The target was the flagellar hook-basal body complex protein FliE from Verrucomicrobiota.

Target sequence: MLEQADQIKQAISANDSLQTSQASATGEAGTSFANMLKSLAQDVSVKSAQAGEAVQGVLAGEGVPLHQAVIAAEEASVSFQLMVEVRNKLLESYQELMRMQV

Starting minibinder: KEEEDEEDEDEYEEEIAIRLGKKLNKRNDKMIKIFDDLEDYLEDAADDSDDDDDEIIEILKAEFKVMKAKVKVNEKKIQKALKKAKK

Folding the sequences together gives this model.
């Protein structure tokens, strides 16, 4: 039931050599994936905060133009959609493994 | 009704900004749920992983908890701004 770790390992390793470099490549590939996922989560959070600040600036009358808030909200939406796709891909990998082993 | 020429445009933009703020908070709620789903996925993965992978998984879980907390702070800031605007 808890085969998700193996699936993550397999996905990370699939692009690399399989034999002698496996321990090093798996470690570096896992770190690269972790850093990418961390960067995506940070990007979504930052853009959402920027959009919220822009909306605050419009509502507080601080001279923030409405189009700035709209653009920031759209940028946050793109980043959010990427995070959704990452979550979906991870869940799809889990479902594929469950189909084979349950 | 004083100074209505400029306040009319400001009120229109304020209405749109209020709608954006509500939409952003609905998205913030969804982001929190996505971070929760990813944390649960990583927790299940950690139960089957080797010791080396456990460290990477814990780092990701910690980062998702930090991001989730930032989203909650952002949500509260937007809620406060929306309450001020509804007067």
């Amino acid at each position: 039931m808890l085969e998700q770790a193996d699936q993550i390992k397999q996905a990370i390793s699939a692009n690399d050599s399989l034999q002698t470099s496996q321990a090093s490549a798996t470690g570096e590939a896992g770190t690269s994936f972790a850093n990418m996922l961390k960067s995506l989560a940070q990007d979504v959070s930052v853009k959402s905060a920027q959009a919220g600040e822009a909306v605050q600036g419009v509502l507080a009358g601080e001279g923030v133009p409405l189009h700035q808030a709209v653009i920031a909200a759209e940028e946050a939406s793109v980043s959010f959609q990427l995070m959704v796709e990452v979550r979906n891909k991870l869940l799809e990998s889990y479902q594929e493994l469950m189909r084979m082993q349950v | 009704k004083e100074e209505e020429d400029e306040e009319d445009e400001d009120e229109y933009e304020e209405e749109i900004a209020i709608r954006l703020g509500k939409k952003l908070n609905k998205r913030n709620d969804k982001m929190i749920k996505i971070f929760d789903d990813l944390e649960d996925y990583l927790e299940d993965a950690a139960d089957d992983s080797d010791d080396d992978d456990d460290e990477i998984i814990e780092i990701l879980k910690a980062e998702f908890k930090v991001m989730k907390a930032k989203v909650k702070v952002n949500e509260k800031k937007i809620q406060k701004a929306l309450k001020k605007a509804k007067k």

Every structure and binding outcome here is a prediction from a modeled interface, not a measurement.

As a variant of the starting design, the candidate with A17G, L20I, D37L and L60F was predicted to be a weaker binder. The binder's Ala17 had rested against the target's Val58 and Leu59, which glycine could hardly reach, and Leu37 still lay against target Arg87 but could not form aspartate's salt bridge. Ile20 traded target Ala69 for Val55, and Phe60 added Lys38. The lost methyl group and charge pair were plausible costs, though neither was tested alone.

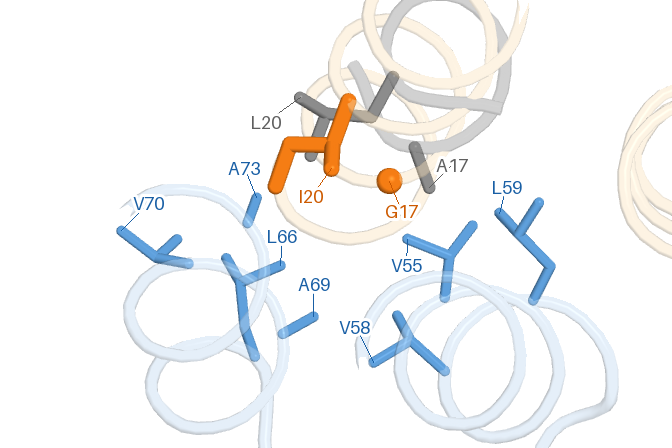
L20I and A17G near target Val55, Val58, Leu59 and Val70, with old side chains gray, new ones orange and target residues blue. Here and below, any dashes link polar atoms that lie close in one sampled model; a bond that most other predictions lack is treated as absent in the text.

With D44Y and L82F, predicted binding held steady. The binder's Asp44 had no consistent partner, whereas tyrosine reached the target's Tyr94 and Met98, and Phe82 settled against target Leu59, which leucine had only grazed. The extra contact at both ends of the interface brought no clear benefit, so the starting design stayed.

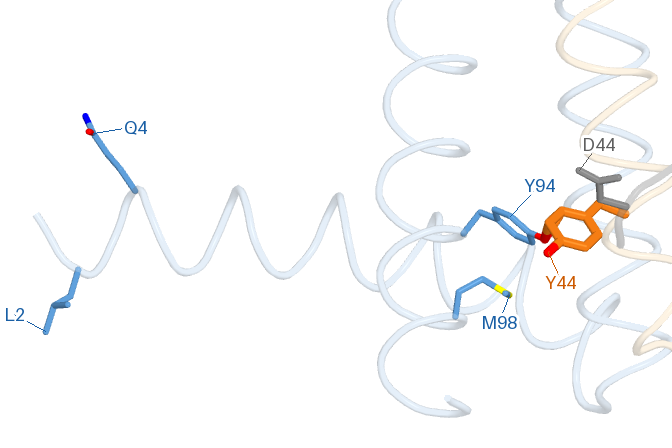
D44Y with target Tyr94 and Met98.

With A17D and I78V in place, predicted binding fell sharply. The complex could not be modeled reliably, so only the old contacts offered clues. Aspartate would have put a charge against the target's nonpolar Val58 and Leu59, probably an expensive burial, while valine shortened the side chain covering target Gly52.

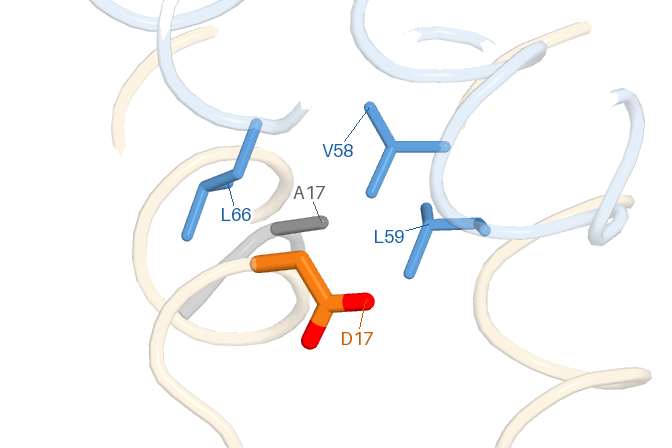
A17D with target Val58, Leu59 and Leu66.

When D44K and L82K were introduced, binding was expected to stay about the same. The binder's Lys44 lay against the target's Tyr94, and Lys82 merely brushed target Leu59. Both positions had now accepted aromatic and charged side chains without consequence, suggesting that they sat on a tolerant rim. Neither substitution was kept.

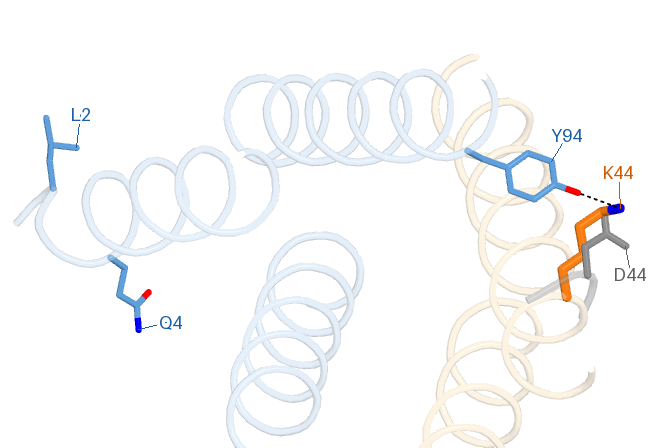
D44K with target Leu2, Gln4 and Tyr94.

The candidate with L24Q, K30L and M31L was predicted to be a stronger binder than the starting design. Gln24, on the binder's first helix, kept leucine's contact with target Ala51 and added packing and a hydrogen bond to Ser48. Leu30 still met target Phe80, and Leu31 both Val44 and Phe80. The gain may have come from satisfying the serine hydroxyl, from a more hydrophobic setting for the phenyl ring, or from both. This became the best design so far.

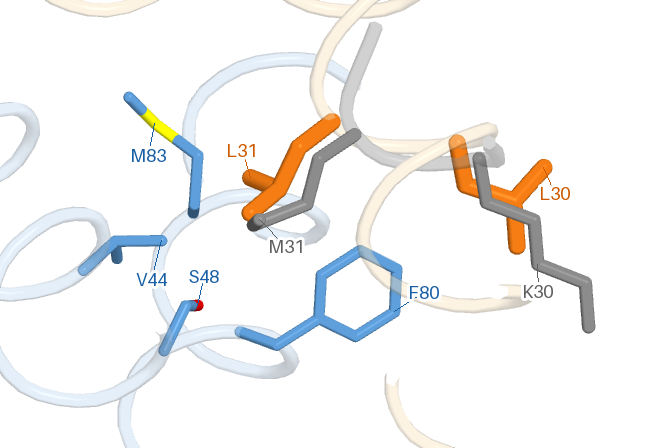
M31L and K30L with target Val44 and Phe80.

With Y41L and M67L added, predicted binding improved again. The binder's Tyr41 had been touching target Leu90, while leucine reached Leu90, Leu91 and Tyr94, perhaps fitting that hydrophobic patch more closely. On the second helix, Leu67 retained methionine's contacts with target Ala41 and Gln42, and nearby binder Glu63 gained a hydrogen bond to that glutamine. Both substitutions were carried forward.

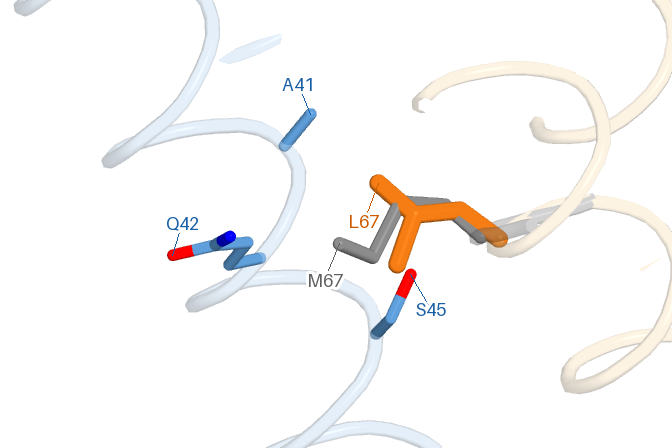
M67L with target Ala41, Gln42 and Ser45, the old binder superposed on the new pose.

With L41I and L82M in place, predicted binding stayed level with the best design so far. The binder's Ile41 held the target's Leu90 and Leu91 but let go of Tyr94, and Met82 hardly touched target Leu59. Either branched aliphatic side chain seemed adequate at position 41, and the leucines were retained.

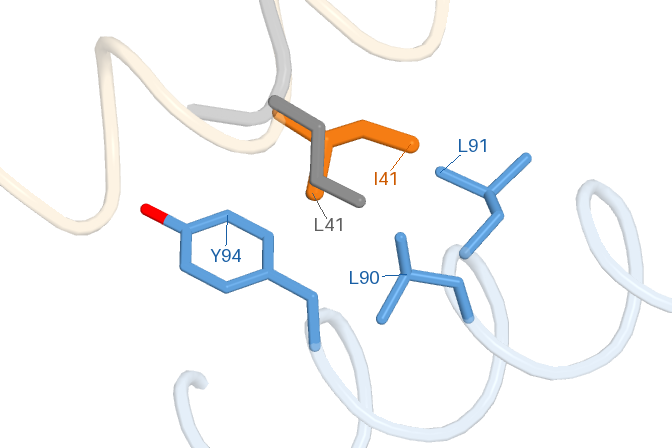
L41I with target Leu90, Leu91 and Tyr94.

When I18T, L30Y and F35W were introduced, binding was expected to change little. The binder's Thr18 drew back from target Leu59, Tyr30 took over the contact with Phe80, and Trp35 reached Met83 as well as Ala41. There was apparently room for larger rings at positions 30 and 35, but no net reward, and none of the three was adopted.

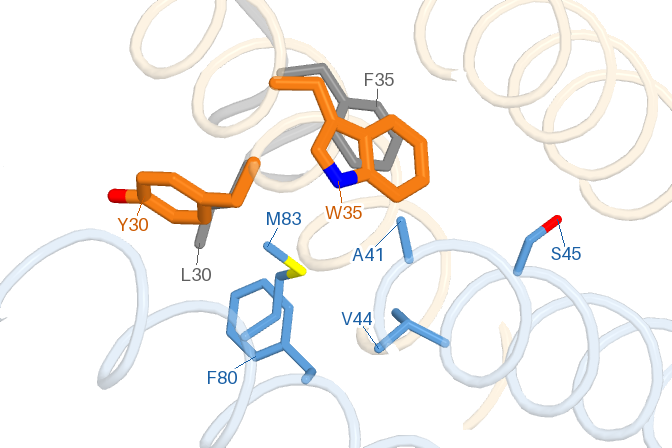
F35W and L30Y with target Ala41, Phe80 and Met83.

As a variant of the best design so far, the candidate with R27D, L31W, F35H and F64W was predicted to be a far weaker binder. No trustworthy pose emerged. The original side chains had covered the target's Leu37, Ala41, Val44, Ser77 and Phe80, in the heart of the site. Two tryptophans may have overcrowded this region, and aspartate lacked arginine's reach, but the cause could not be isolated.

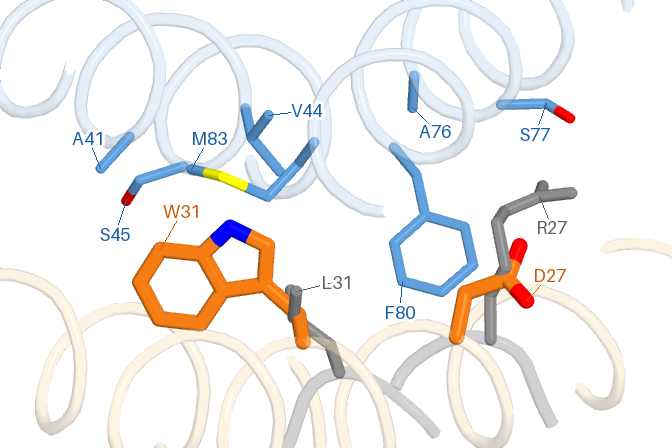
L31W and R27D with target Val44, Ser77 and Phe80.

With L31F, F35I and I78V, predicted binding weakened. The binder's Phe31 spread onto target Ala41 and Met83, Ile35 shifted from Ala41 to Met83, and Val78 still covered Gly52. Meanwhile binder Gln24 lost its hydrogen bond and packing with target Ser48. Moving the bulk from position 35 to 31 may have disturbed that neighboring fit.

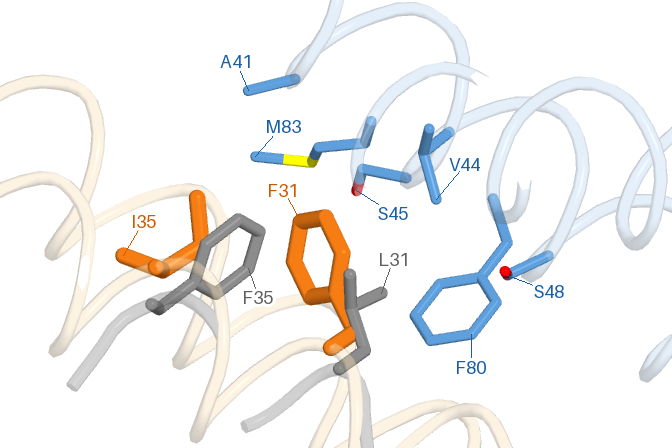
L31F and F35I with target Ala41, Val44, Phe80 and Met83.

With E13F, R27Q, L30R and L38Y in place, predicted binding fell steeply. The binder's Tyr38 made extensive contact, including hydrogen bonds to the backbone of target Met83 and Arg87, while Phe13 and Arg30 kept their predecessors' partners. However, Gln27 no longer reached target Ser77, and binder Gln24 came away from Ser48, which bonded to binder Asn28 instead. Accommodating the tyrosine may have cost more elsewhere than it gained locally.

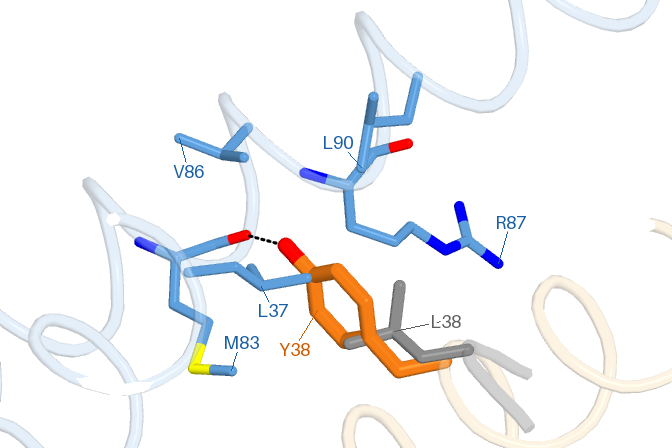
L38Y with target Leu37, Met83, Arg87 and Leu90.

When L38I, L67D and V71P were introduced, binding was expected to weaken greatly. The binder's Ile38 added target Leu90 to its contact with Arg87, but Asp67 abandoned Ala41 and Gln42, and binder Glu63 lost its hydrogen bond to Gln42. Pro71 touched target Ala49, yet proline cannot donate a backbone hydrogen bond and may have distorted the second helix just where aspartate had removed hydrophobic packing.

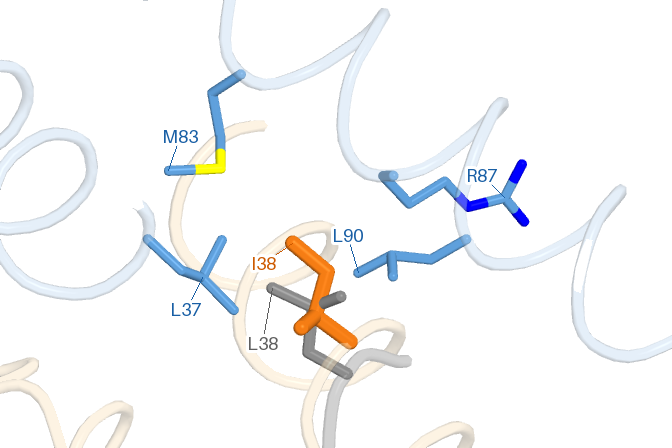
L38I with target Arg87 and Leu90.

The candidate with E14K, I34T, D44A and K77D was predicted to bind more strongly than the best design so far, and replaced it. The contacts did not readily explain this. The binder's Ile34 had touched target Phe80, Met83, Val84 and Arg87, whereas threonine kept only Arg87, against which binder Asp37 now packed as well. Ala44 stayed on target Tyr94, and Lys14 and Asp77 remained marginal. Alanine's preference for helices or the redistributed charge might have helped.

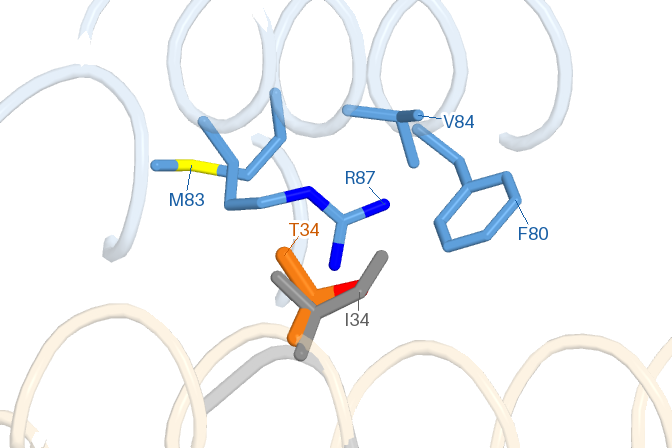
I34T with target Phe80, Met83, Val84 and Arg87.

With E13T and L60K, predicted binding weakened drastically. The binder's Thr13 still touched target Leu66. Lys60 kept target Ala34 and hydrogen-bonded to Asn35, but gave up leucine's packing against Lys38, possibly through repulsion between like charges. The hydrogen bonds from binder Arg27 to the target's Ala73 backbone and from binder Glu63 to target Gln42 also disappeared.

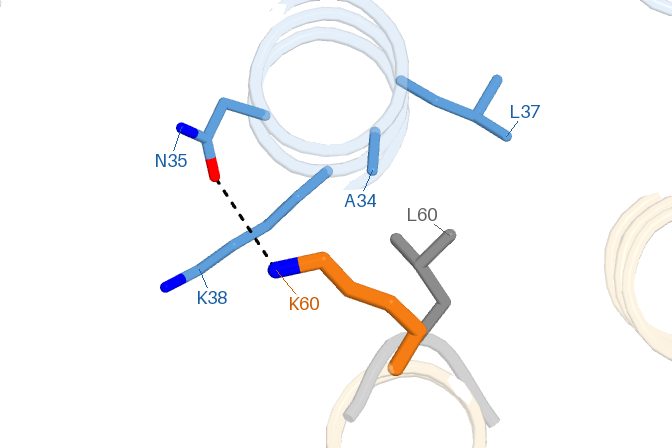
L60K with target Ala34, Asn35 and Lys38.

With A17W, Q24N, F35D and L67Y in place, predicted binding fell a long way, and the model found no convincing arrangement. Tryptophan and tyrosine were probably too large for sites where alanine and leucine had sat against the target helix. Aspartate brought charge toward the target's Ala41 and Met83, and asparagine shortened the reach to Ser48. Any of these could have contributed.

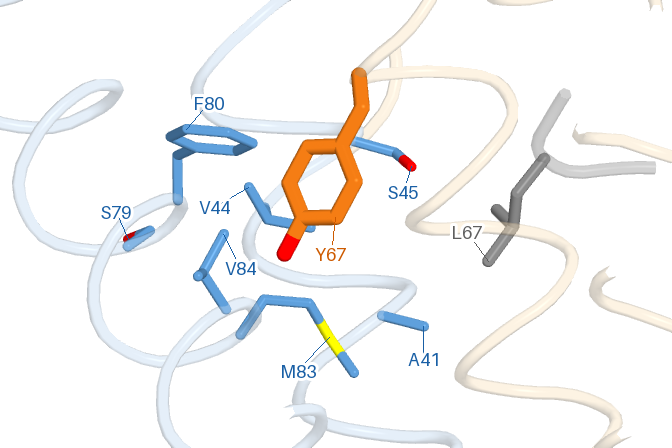
L67Y with target Ala41, Val44 and Ser45, the variant superposed on the earlier design's pose.

When E13K, F35I, A44G and L67K were introduced, binding was expected to become much weaker. The binder's Lys13 stayed on target Leu66, but Ile35 lost Ala41 and Gly44 lost Tyr94. Lys67 hydrogen-bonded to target Gln42, though it brought a charge close to nonpolar Ala41. Binder Gln24 and Arg27 also lost their hydrogen bonds to target Ser48 and Ala73, and new bonds to Ser48 from binder Arg27 and Asn28 evidently did not compensate.

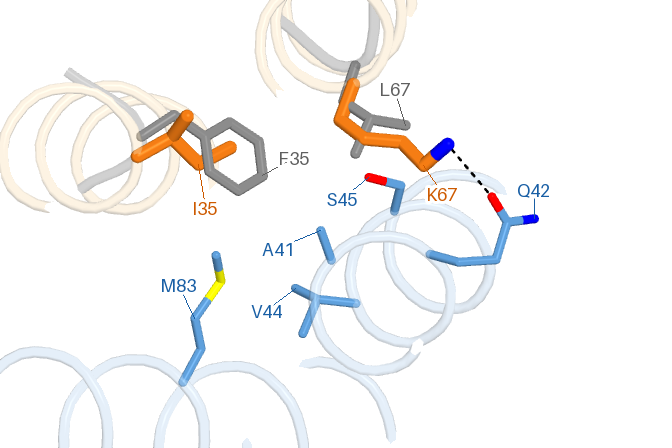
L67K and F35I with target Ala41, Gln42 and Met83.

As a variant of the best design so far, the candidate with A17G, R27W, L31A and L41M was predicted to bind far more weakly. The binder's Gly17 withdrew from target Val58 and Leu59, and Ala31 no longer reached Val44, probably leaving gaps. Trp27 lay along target Ser77, Phe80 and Gln81 without arginine's bond to Ala73, and binder Gln24 lost hold of target Ser48. Broader contact from Met41, across target Arg87, Leu90 and Leu91, did not rescue it.

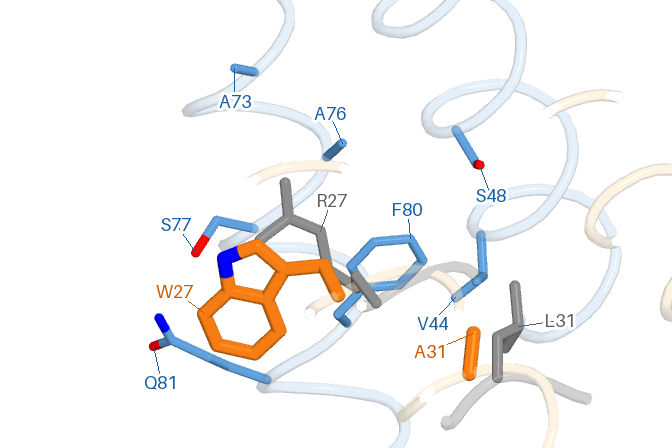
R27W and L31A with target Val44, Ser77, Phe80 and Gln81.

With E13I and N28S, predicted binding weakened. The direct contacts explained little: the binder's Ile13 still met target Leu66, and Ser28, like asparagine, only skimmed Ser48. The visible changes lay elsewhere. Binder Gln24 gained a bond to the backbone of target Ser48 but lost its packing there and on Ala51, and binder Arg27 lost its bond to target Ala73.

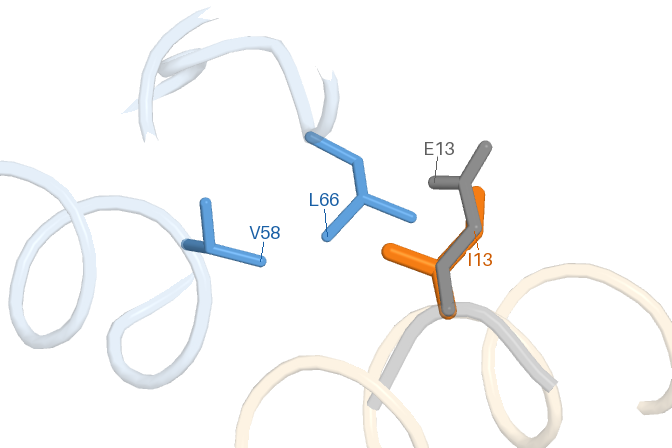
E13I with target Val58 and Leu66.

The best design overall carried E14K, L24Q, K30L, M31L, I34T, Y41L, D44A, M67L and K77D. It was predicted to bind far more strongly than the starting design, with a confidently modeled interface.

Final sequence: KEEEDEEDEDEYEKEIAIRLGKKQNKRNDLLIKTFDDLEDLLEAAADDSDDDDDEIIEILKAEFKVLKAKVKVNEKDIQKALKKAKK

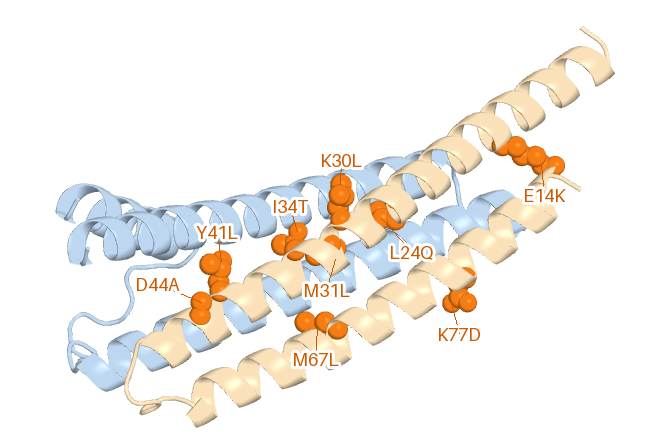
The whole final complex, with the target pale blue, the binder pale orange and side chains that differ from the start as orange spheres.

Although substitutions were always tested in groups, the predictions favored a binder with closely fitted hydrophobic side chains along both helices. That meant alanine at binder position 17 against target Val58 and Leu59, leucines at 30 and 31 around Phe80, and an aromatic at 35 over Ala41. Leucine or isoleucine suited position 41 near target Leu91, while leucines at 60 and 67, with Phe64 between them, covered the target's stretch from Ala34 to Gln42.

The favored polar contacts paired binder Gln24 with target Ser48, Arg27 with the Ala73 backbone, Asp37 with Arg87, and Glu63 with Gln42. Weaker predicted binders often disturbed these, even when they gained hydrogen bonds elsewhere. Binder Glu13 also seemed worth keeping, since every candidate replacing it fared worse, for no clear reason. The predictions argued against charge at binder positions 17, 35, 60 and 67, glycine or great bulk at 17, resizing Leu31, and proline within the second helix. Extra bulk at rim positions 44 and 82 was tolerated but offered no predicted gain.